A tyrosine sits between a hydrophobic patch and a pair of glutamates on the helical surface of the target, Cingulin from Streptococcus. The binder is an 83-residue minibinder with three helices. All structures and binding outcomes here are computed predictions, and none comes from an assay.

Target sequence (possibly a single domain): MVTVLDQNENKINSLKLNLEKLEDNYHRENMEIEDKLYSLEDKKNELETYLQEVYEETSHFLRQNDSDGSTFMSLNRIIESYQMELIDEYENYKQTIIVQEENSRTQFLKDRVKLENDISSLEGRKYY

Starting binder: RPKLAAEGYGGTAVAKIIELLDRFEEFLVENLDDEDAKEYKAFVKKVKKKLKKKADDDDDDDDEDDKKEAMELAEEFAASLAQ

Computed backbone of the complex, before any changes:
């Protein structure tokens, strides 16, 4: 037979399990977000390397065929424009991931406070 | 392997670098002698192969609007370099 005290103890234990699951899920989400940020930066660095290779090879052929340097200045401008686009897209994706991290943290803190308050309320009632 | 936001970034950025290579190839092939043009084409093919191998791991969006935009940018680059 389950008493009112036993029902409260079972409910407290269930809420504590949910709190543990909430914390585990938040930790897992953080690890996924960190993986996303690392992969994004790694991809940006790799693509910048390819862009530099294109610049160097194109510069090589232009120096052999560009006596006054005007074409070389155009190459520099175009490469810089693509480099800026690459960085701008990186920052946009990075900002999206940062927002995801802030939303995850905010929701976690909100849910944790609610569970902690529910647990504290039930534990305080044990003596009344 | 987890799905990463970097996959979207990688696909878009790869497409832009391929577009750039096409623009440079069109201009340089017209302005280099046959031997140098062949050598530059081989370089472009090599880099494209590396980039497309990476993009095949990532989903790549290639439609008619992108192709038309690439043609317009290549014409603008060629006109700029001719100045």
């Amino acid at each position: 037979m389950v008493t009112v005290l036993d029902q409260n103890e079972n409910k407290i234990n269930s809420l504590k399990l949910n709190l543990e699951k909430l914390e585990d899920n938040y930790h897992r989400e953080n690890m996924e977000i960190e993986d996303k940020l690392y992969s994004l930066e790694d991809k940006k660095n790799e693509l910048e390397t390819y862009l530099q290779e294109v610049y160097e090879e194109t510069s090589h052929f232009l120096r052999q065929n560009d006596s006054d340097g005007s074409t070389f200045m155009s190459l520099n401008r175009i490469i810089e424009s693509y480099q800026m686009e690459l960085i701008d897209e990186y920052e946009n994706y990075k900002q999206t991931i940062i927002v995801q991290e802030e939303n995850s943290r905010t929701q976690f803190l909100k849910d944790r406070v609610k569970l902690e308050n529910d647990i504290s309320s039930l534990e305080g009632r044990k003596y009344y | 392997r987890p799905k990463l936001a970097a996959e979207g970034y990688g696909g878009t950025a790869v497409a832009k670098i391929i577009e750039l290579l096409d623009r440079f190839e069109e201009f340089l092939v017209e302005n280099l002698d046959d031997e140098d043009a062949k050598e530059y084409k081989a370089f472009v093919k090599k880099v494209k192969k590396k980039l497309k191998k990476k993009a095949d791991d990532d989903d790549d969006d290639d439609d008619e609007d992108d192709k038309k935009e690439a043609m317009e940018l290549a014409e603008e680059f060629a006109a700029s370099l001719a100045q």

Each mutant is made from, and compared with, the best design so far, called the parent. Mutations are always in the binder.

## Mutant 1: positions 20, 40 and 80

The takeaway for L20->Y, Y40->L and S80->Q: predicted binding deteriorates sharply, and the parent stays. In the parent, L20 lies against target Y82, Y40 hydrogen-bonds to target T58 while covering E57 and F61, and S80 hydrogen-bonds to target S74. The mutant cannot be placed reliably. Crowding at position 20 or the missing hydroxyl at 40 could be responsible.

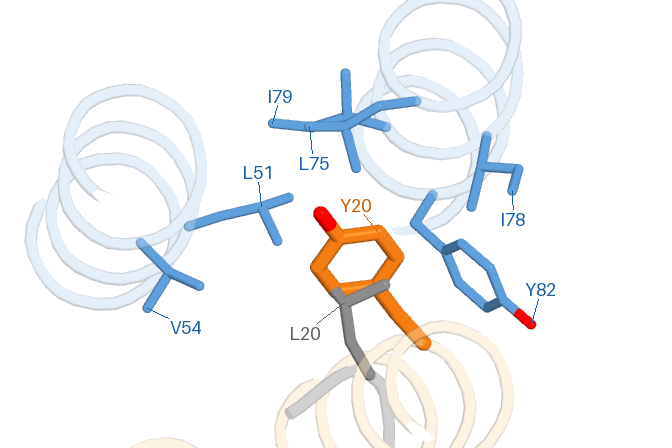
L20->Y near target I78, I79 and Y82, with the old side chain gray, the new one orange and target residues blue. Throughout, dashed lines are the polar contacts of just the one model drawn; some don't hold up in repeat predictions, and the text doesn't count them.

## Mutant 2: positions 9, 10 and 16

With Y9->F, G10->Q and K16->I, the binder is predicted to bind better, and this becomes the parent. F9 loses the tyrosine's hydrogen bond to the backbone of target L86, but keeps its pocket among target L40, K43, K44, L86, E89, Y90 and Y93 and adds L47. A plain ring plausibly suits this largely nonpolar enclosure. Q10 rests on target K43, which glycine only grazed. I16 trades a salt bridge with target E85 for packing and stays on Y82. The pose also shifts, so no single mutation can take the credit.

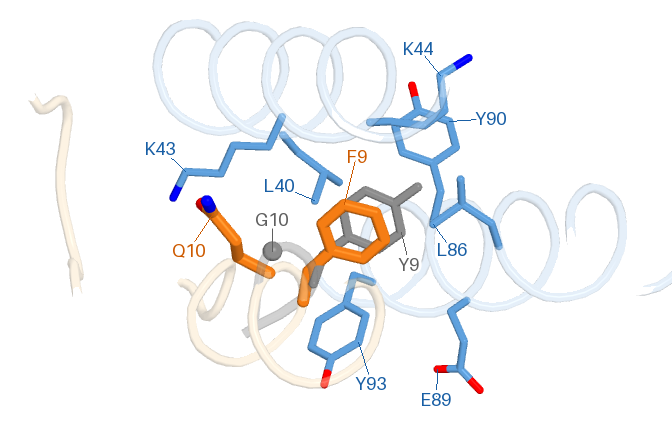
Y9->F and G10->Q among target L40, K43, L86, Y90 and Y93.

## Mutant 3: positions 40, 67 and 77

Y40->W, K67->H and F77->Q come with a predicted affinity loss and are dropped. W40 still covers target T58 and F61 and reaches E57, but gives up the hydrogen bond to T58. Positions 67 and 77 make no lasting contact before or after, so that bond is a suspect, although effects on the binder's fold remain possible.

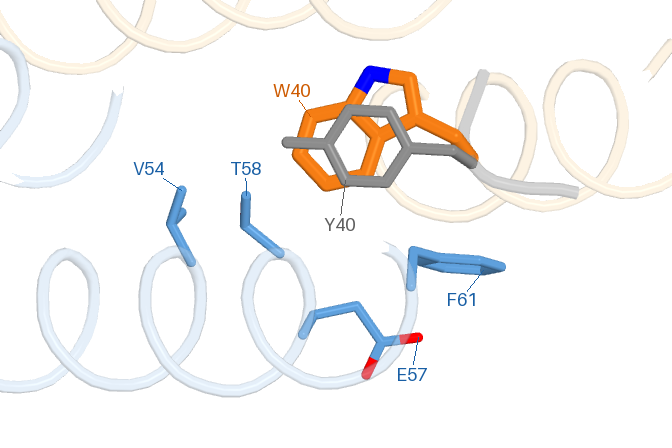
Y40->W beside target E57, T58 and F61.

## Mutant 4: positions 24 and 70

In the F24->D, A70->K mutant, predicted binding is stronger than in the parent, and both mutations are kept. F24 packed against target V54, T58, L75, I78 and I79, whereas D24 hydrogen-bonds to T58. K70 only brushes target E46. Putting an acid in a hydrophobic patch is usually costly, but binder F27 and L28 now reach target L75, so removing the ring may let its neighbours settle closer.

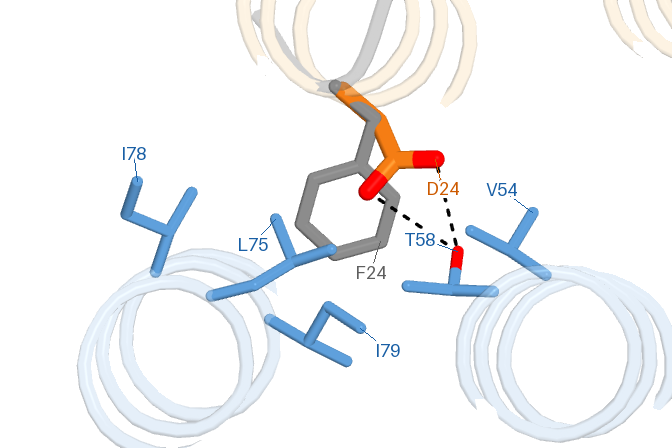
F24->D facing target V54, T58, L75, I78 and I79.

## Mutant 5: positions 31 and 40

N31->L with Y40->N is expected to weaken binding greatly, and the parent stays. N31 had rested on target T71, and Y40 on target E57 and F61. No dependable pose emerges for the mutant. As in mutant 1, the ring at 40 is gone, which hints that it matters without isolating it.

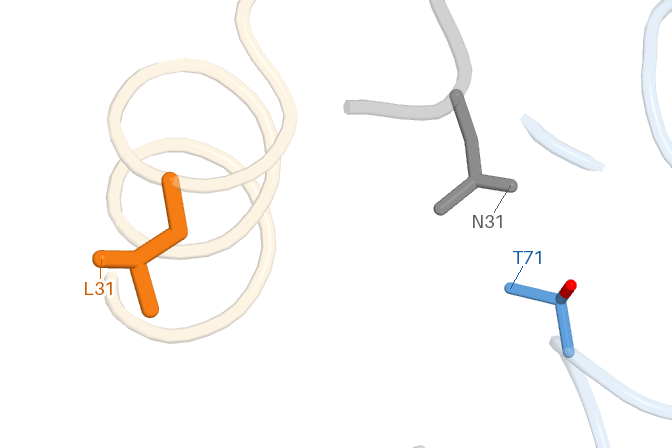
N31->L near target T71, with the mutant laid onto the earlier design's pose.

## Mutant 6: positions 17, 27 and 28

The takeaway for I17->V, F27->Y and L28->I: modelled binding deteriorates, so none is kept. The shorter V17 leaves target L47 and Y50 for L51. Y27 holds on to target L75 but loses T71, while I28 touches the same target residues as leucine did, T58, L62 and L75. Thinner packing at 17 and 27 is a plausible cause.

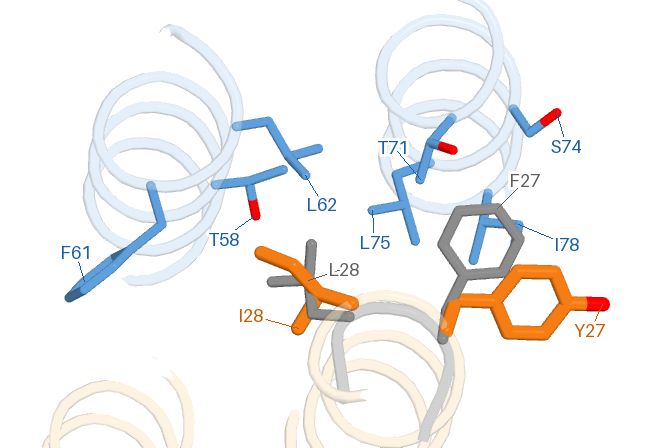
L28->I and F27->Y near target T58, L62, T71 and L75.

## Mutant 7: positions 28, 31 and 50

With L28->M, N31->Q and K50->R, the binder is predicted to bind better, giving a new parent. M28 keeps target T58 and L62 but releases L75. The longer Q31 adds target L62 to its contact with T71. R50 stays on target Y50 and forms a salt bridge with E53. Extra reach and charge pairing may both contribute.

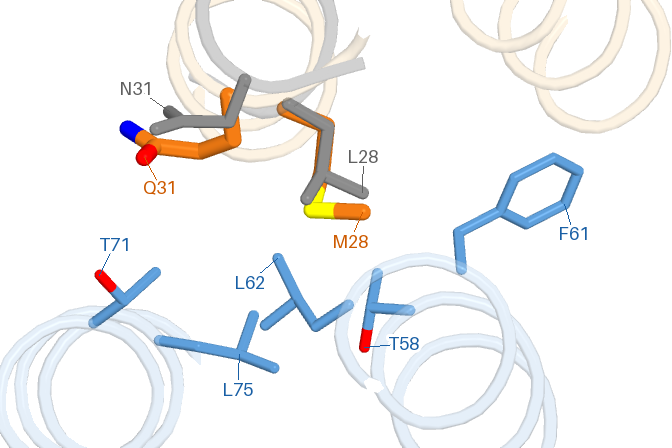
L28->M and N31->Q near target T58, L62, T71 and L75.

## Mutant 8: positions 31, 33 and 43

Q31->H, D33->S and F43->Y register as roughly neutral for predicted affinity, so the parent stays. H31 keeps target T71 but loses L62, and Y43 keeps target E57 but loses E53 and V54. S33 gains a backbone-mediated hydrogen bond with target N65, which may offset the lost packing.

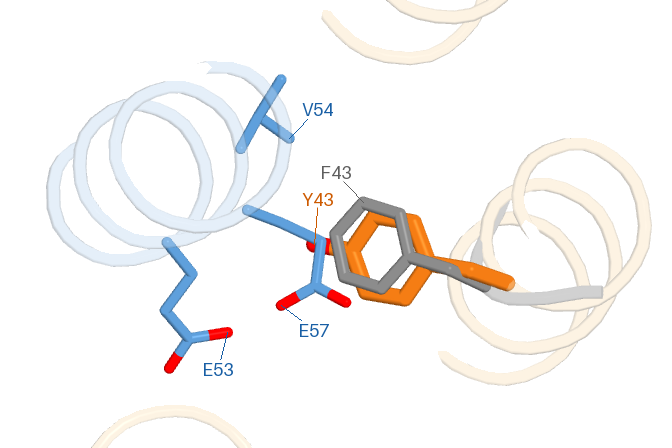
F43->Y beside target E53, V54 and E57.

## Mutant 9: positions 16, 33 and 36

In the I16->E, D33->Q, D36->E mutant, predicted binding is far weaker than in the parent, which is retained. I16 lay across target Y82, E85 and E89. In a different pose, E16 instead touches target I78 and hydrogen-bonds to Y82, possibly because the two glutamates repel it. E36 loses the aspartate's contact with target F61 and its hydrogen bond to N65. Position 33 stays clear of the target.

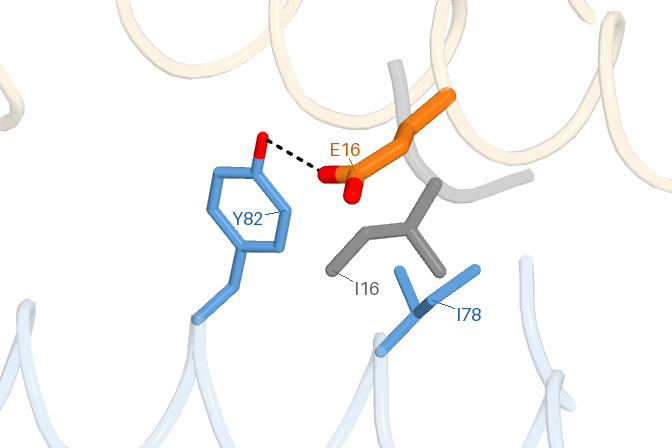
I16->E near target I78 and Y82, with the old binder laid onto the new pose.

## Mutant 10: positions 19 and 43

E19->M with F43->H is expected to weaken binding greatly, and both are discarded. M19 loses the glutamate's packing and hydrogen bond with target Y82. The more polar H43 leaves target E53 and V54, keeps E57 and hydrogen-bonds to T58. The pose shifts, pulling binder I16 off target Y82 and E85, and binder I17 off target L47. Either mutation could be the trigger.

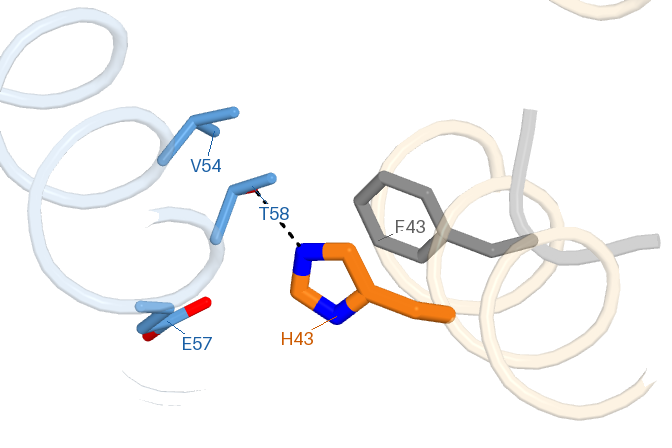
F43->H near target V54, E57 and T58, with the old binder laid onto the new pose.

## Mutant 11: positions 5 and 24

The takeaway for A5->E and D24->L: predicted binding improves, and both carry forward. Position 5 only skims the target before and after. D24 had been lying against target V54, whereas L24 packs on I78 and I79. Binder L20 also gains target I78, and binder L4 reaches target T96. Leucine plausibly matches this hydrophobic patch without the bulk of the original phenylalanine.

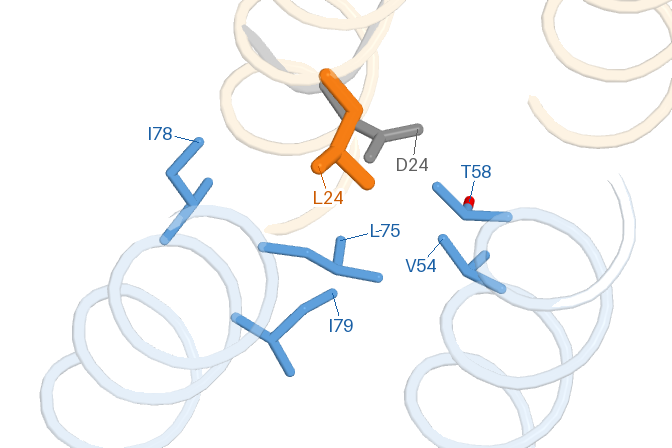
D24->L facing target V54, L75, I78 and I79.

## Mutant 12: positions 5, 24 and 32

With E5->L, L24->Q and L32->V, the binder is predicted to bind worse, so the parent stays. Q24 loses target I78, though it touches V54, L75 and I79 and hydrogen-bonds to the L75 backbone. V32 only grazes target F61 and N65, where leucine packed, and L5 makes no lasting contact. The new hydrogen bond apparently does not repay the lost packing.

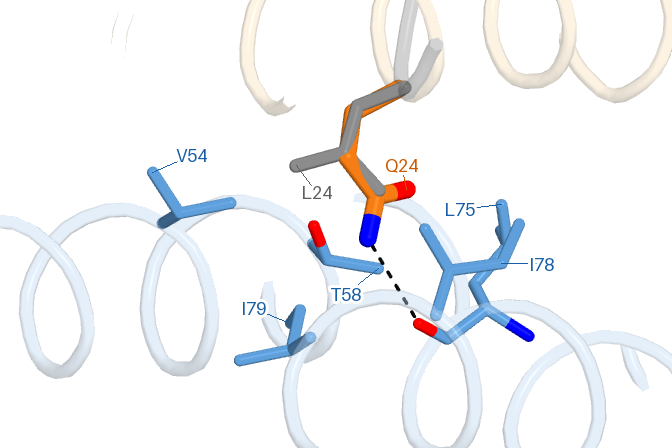
L24->Q among target V54, L75, I78 and I79.

## Mutant 13: positions 5, 10 and 23

E5->R, Q10->E and R23->M register as roughly neutral for predicted affinity and are not kept. R5 settles on target Y93, and M23 keeps target I78 but loses Y82. E10 forms a salt bridge with target K43 but also sits near E46, so attraction and repulsion may cancel.

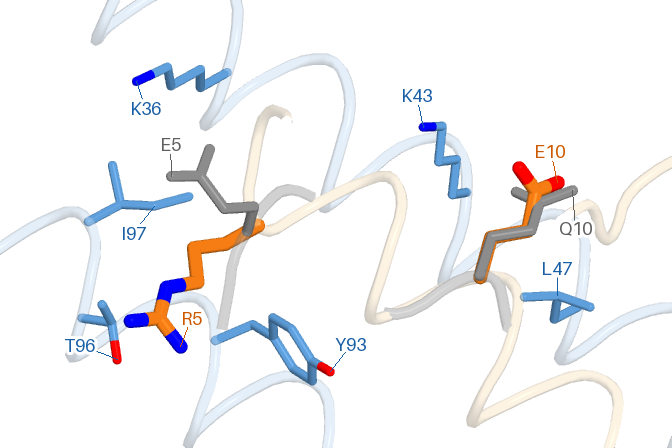
Q10->E and E5->R near target K36, K43 and Y93.

## Mutant 14: positions 3 and 6

In the K3->R, A6->L mutant, predicted binding is about as strong as in the parent, which stays. Position 3 remains off the interface. L6 touches target L40 just as alanine did, so the larger side chain finds no new partner, and binder L4 slips off target T96.

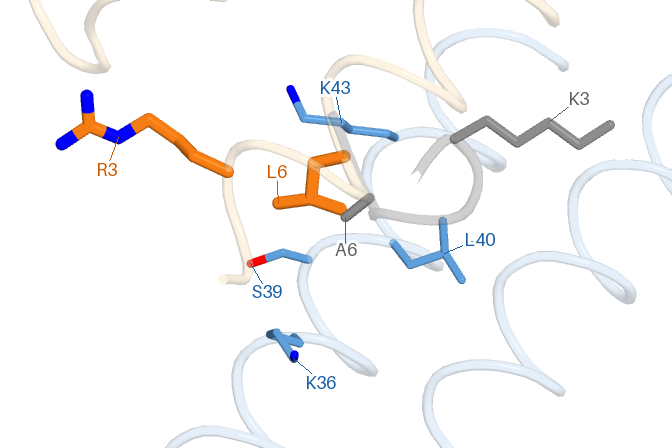
A6->L and K3->R near target K36, S39, L40 and K43.

## Mutant 15: positions 6, 12 and 16

A6->T, T12->K and I16->R are expected to leave binding about unchanged, and the parent stays. T6 adds target S39 and K43 to L40. R16 keeps target Y82 and forms a salt bridge with E85. In exchange, K12 loosens from target E89, and binder G8 loses its backbone hydrogen bond to target Y93. Gains and losses seem to balance.

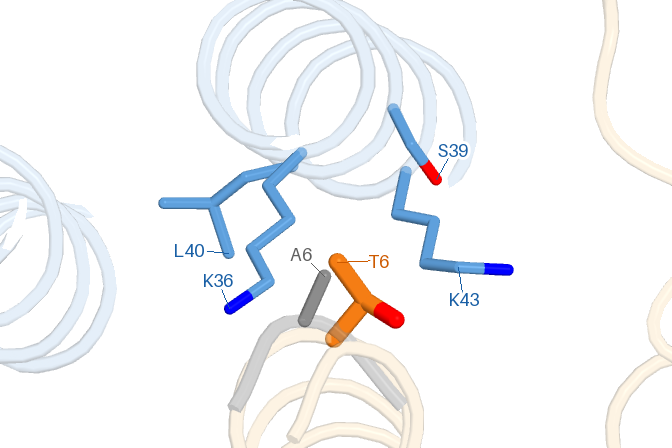
A6->T beside target S39, L40 and K43.

## Mutant 16: positions 5 and 17

The takeaway for E5->D and I17->L: modelled binding holds steady, and the parent stays. D5 picks up target I97, while L17 packs on target L47 as isoleucine did. Unlike the earlier valine, leucine preserves side-chain size, which may be what this spot needs.

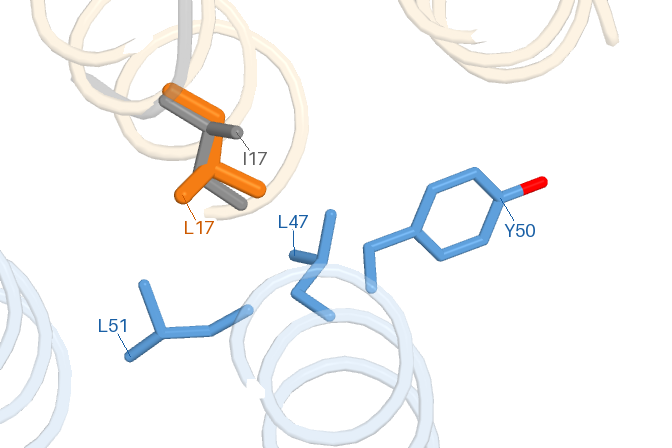
I17->L beside target L47, Y50 and L51.

## Mutant 17: positions 54 and 70

With K54->A and K70->A, the binder is predicted to bind about the same, and neither is kept. A54 loses the salt bridge to target E46 and only brushes Y50, while position 70 has no lasting contact either way. That bridge, likely exposed to solvent, appears to add little.

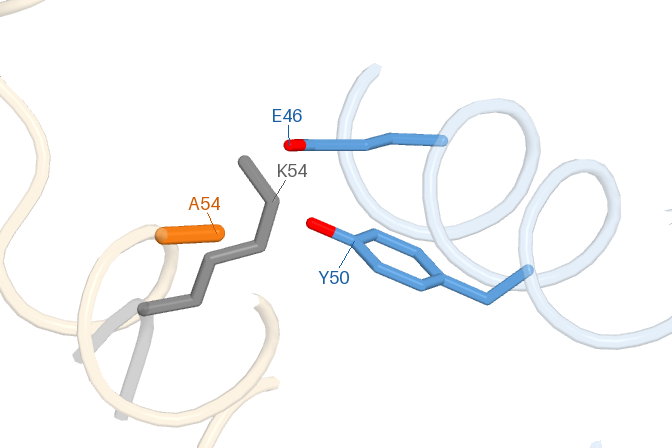
K54->A near target E46 and Y50.

## What the target wants

The best design is mutant 11, which has a confidently modelled interface and is predicted to bind far better than the starting binder. It carries A5->E, Y9->F, G10->Q, K16->I, F24->L, L28->M, N31->Q, K50->R and A70->K.

Final binder: RPKLEAEGFQGTAVAIIIELLDRLEEFMVEQLDDEDAKEYKAFVKKVKKRLKKKADDDDDDDDEDDKKEKMELAEEFAASLAQ

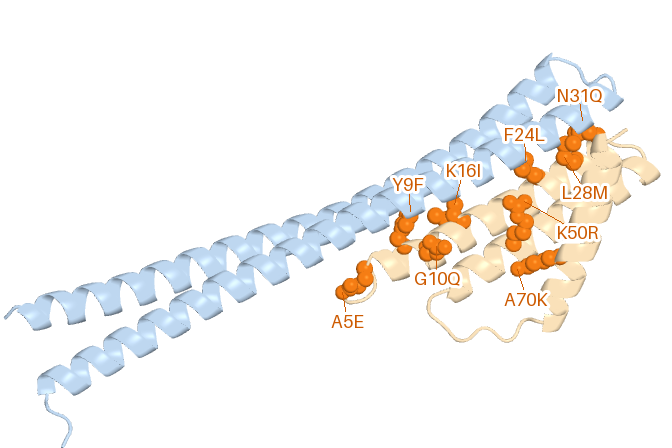
The whole final complex, with the target pale blue, the binder pale orange and side chains that differ from the start as orange spheres.

The predictions favor a mostly hydrophobic face along the binder's first helix, though every mutant combines changes, so individual roles are inferred. Binder F9 fills the pocket around target L40, L86, Y90 and Y93. Isoleucine or leucine at 17 covers target L47, and leucines at 20 and 24 meet target I78 and I79. Binder F27, M28, Q31 and L32 extend the face across target L75, L62, T71 and F61. Around target Y82, the models favor keeping binder E19, with isoleucine or arginine at 16.

On the second helix, they favor tyrosine at 40 against target T58 and F61, phenylalanine or tyrosine at 43, D36 bonding to target N65, and R50 pairing with target E53. Binder positions 3, 5, 6, 54 and 70 look tolerant.

The changes to avoid are those seen in mutants with weaker predicted binding: replacing binder Y40, placing an acid at 16 near target E85 and E89, shortening 17 or 32, and swapping L24 for glutamine. Tyrosine at 20, and methionine at 19 with histidine at 43, also warrant caution. Added salt bridges and hydrogen bonds do not reliably improve predicted binding when packing is lost along the way.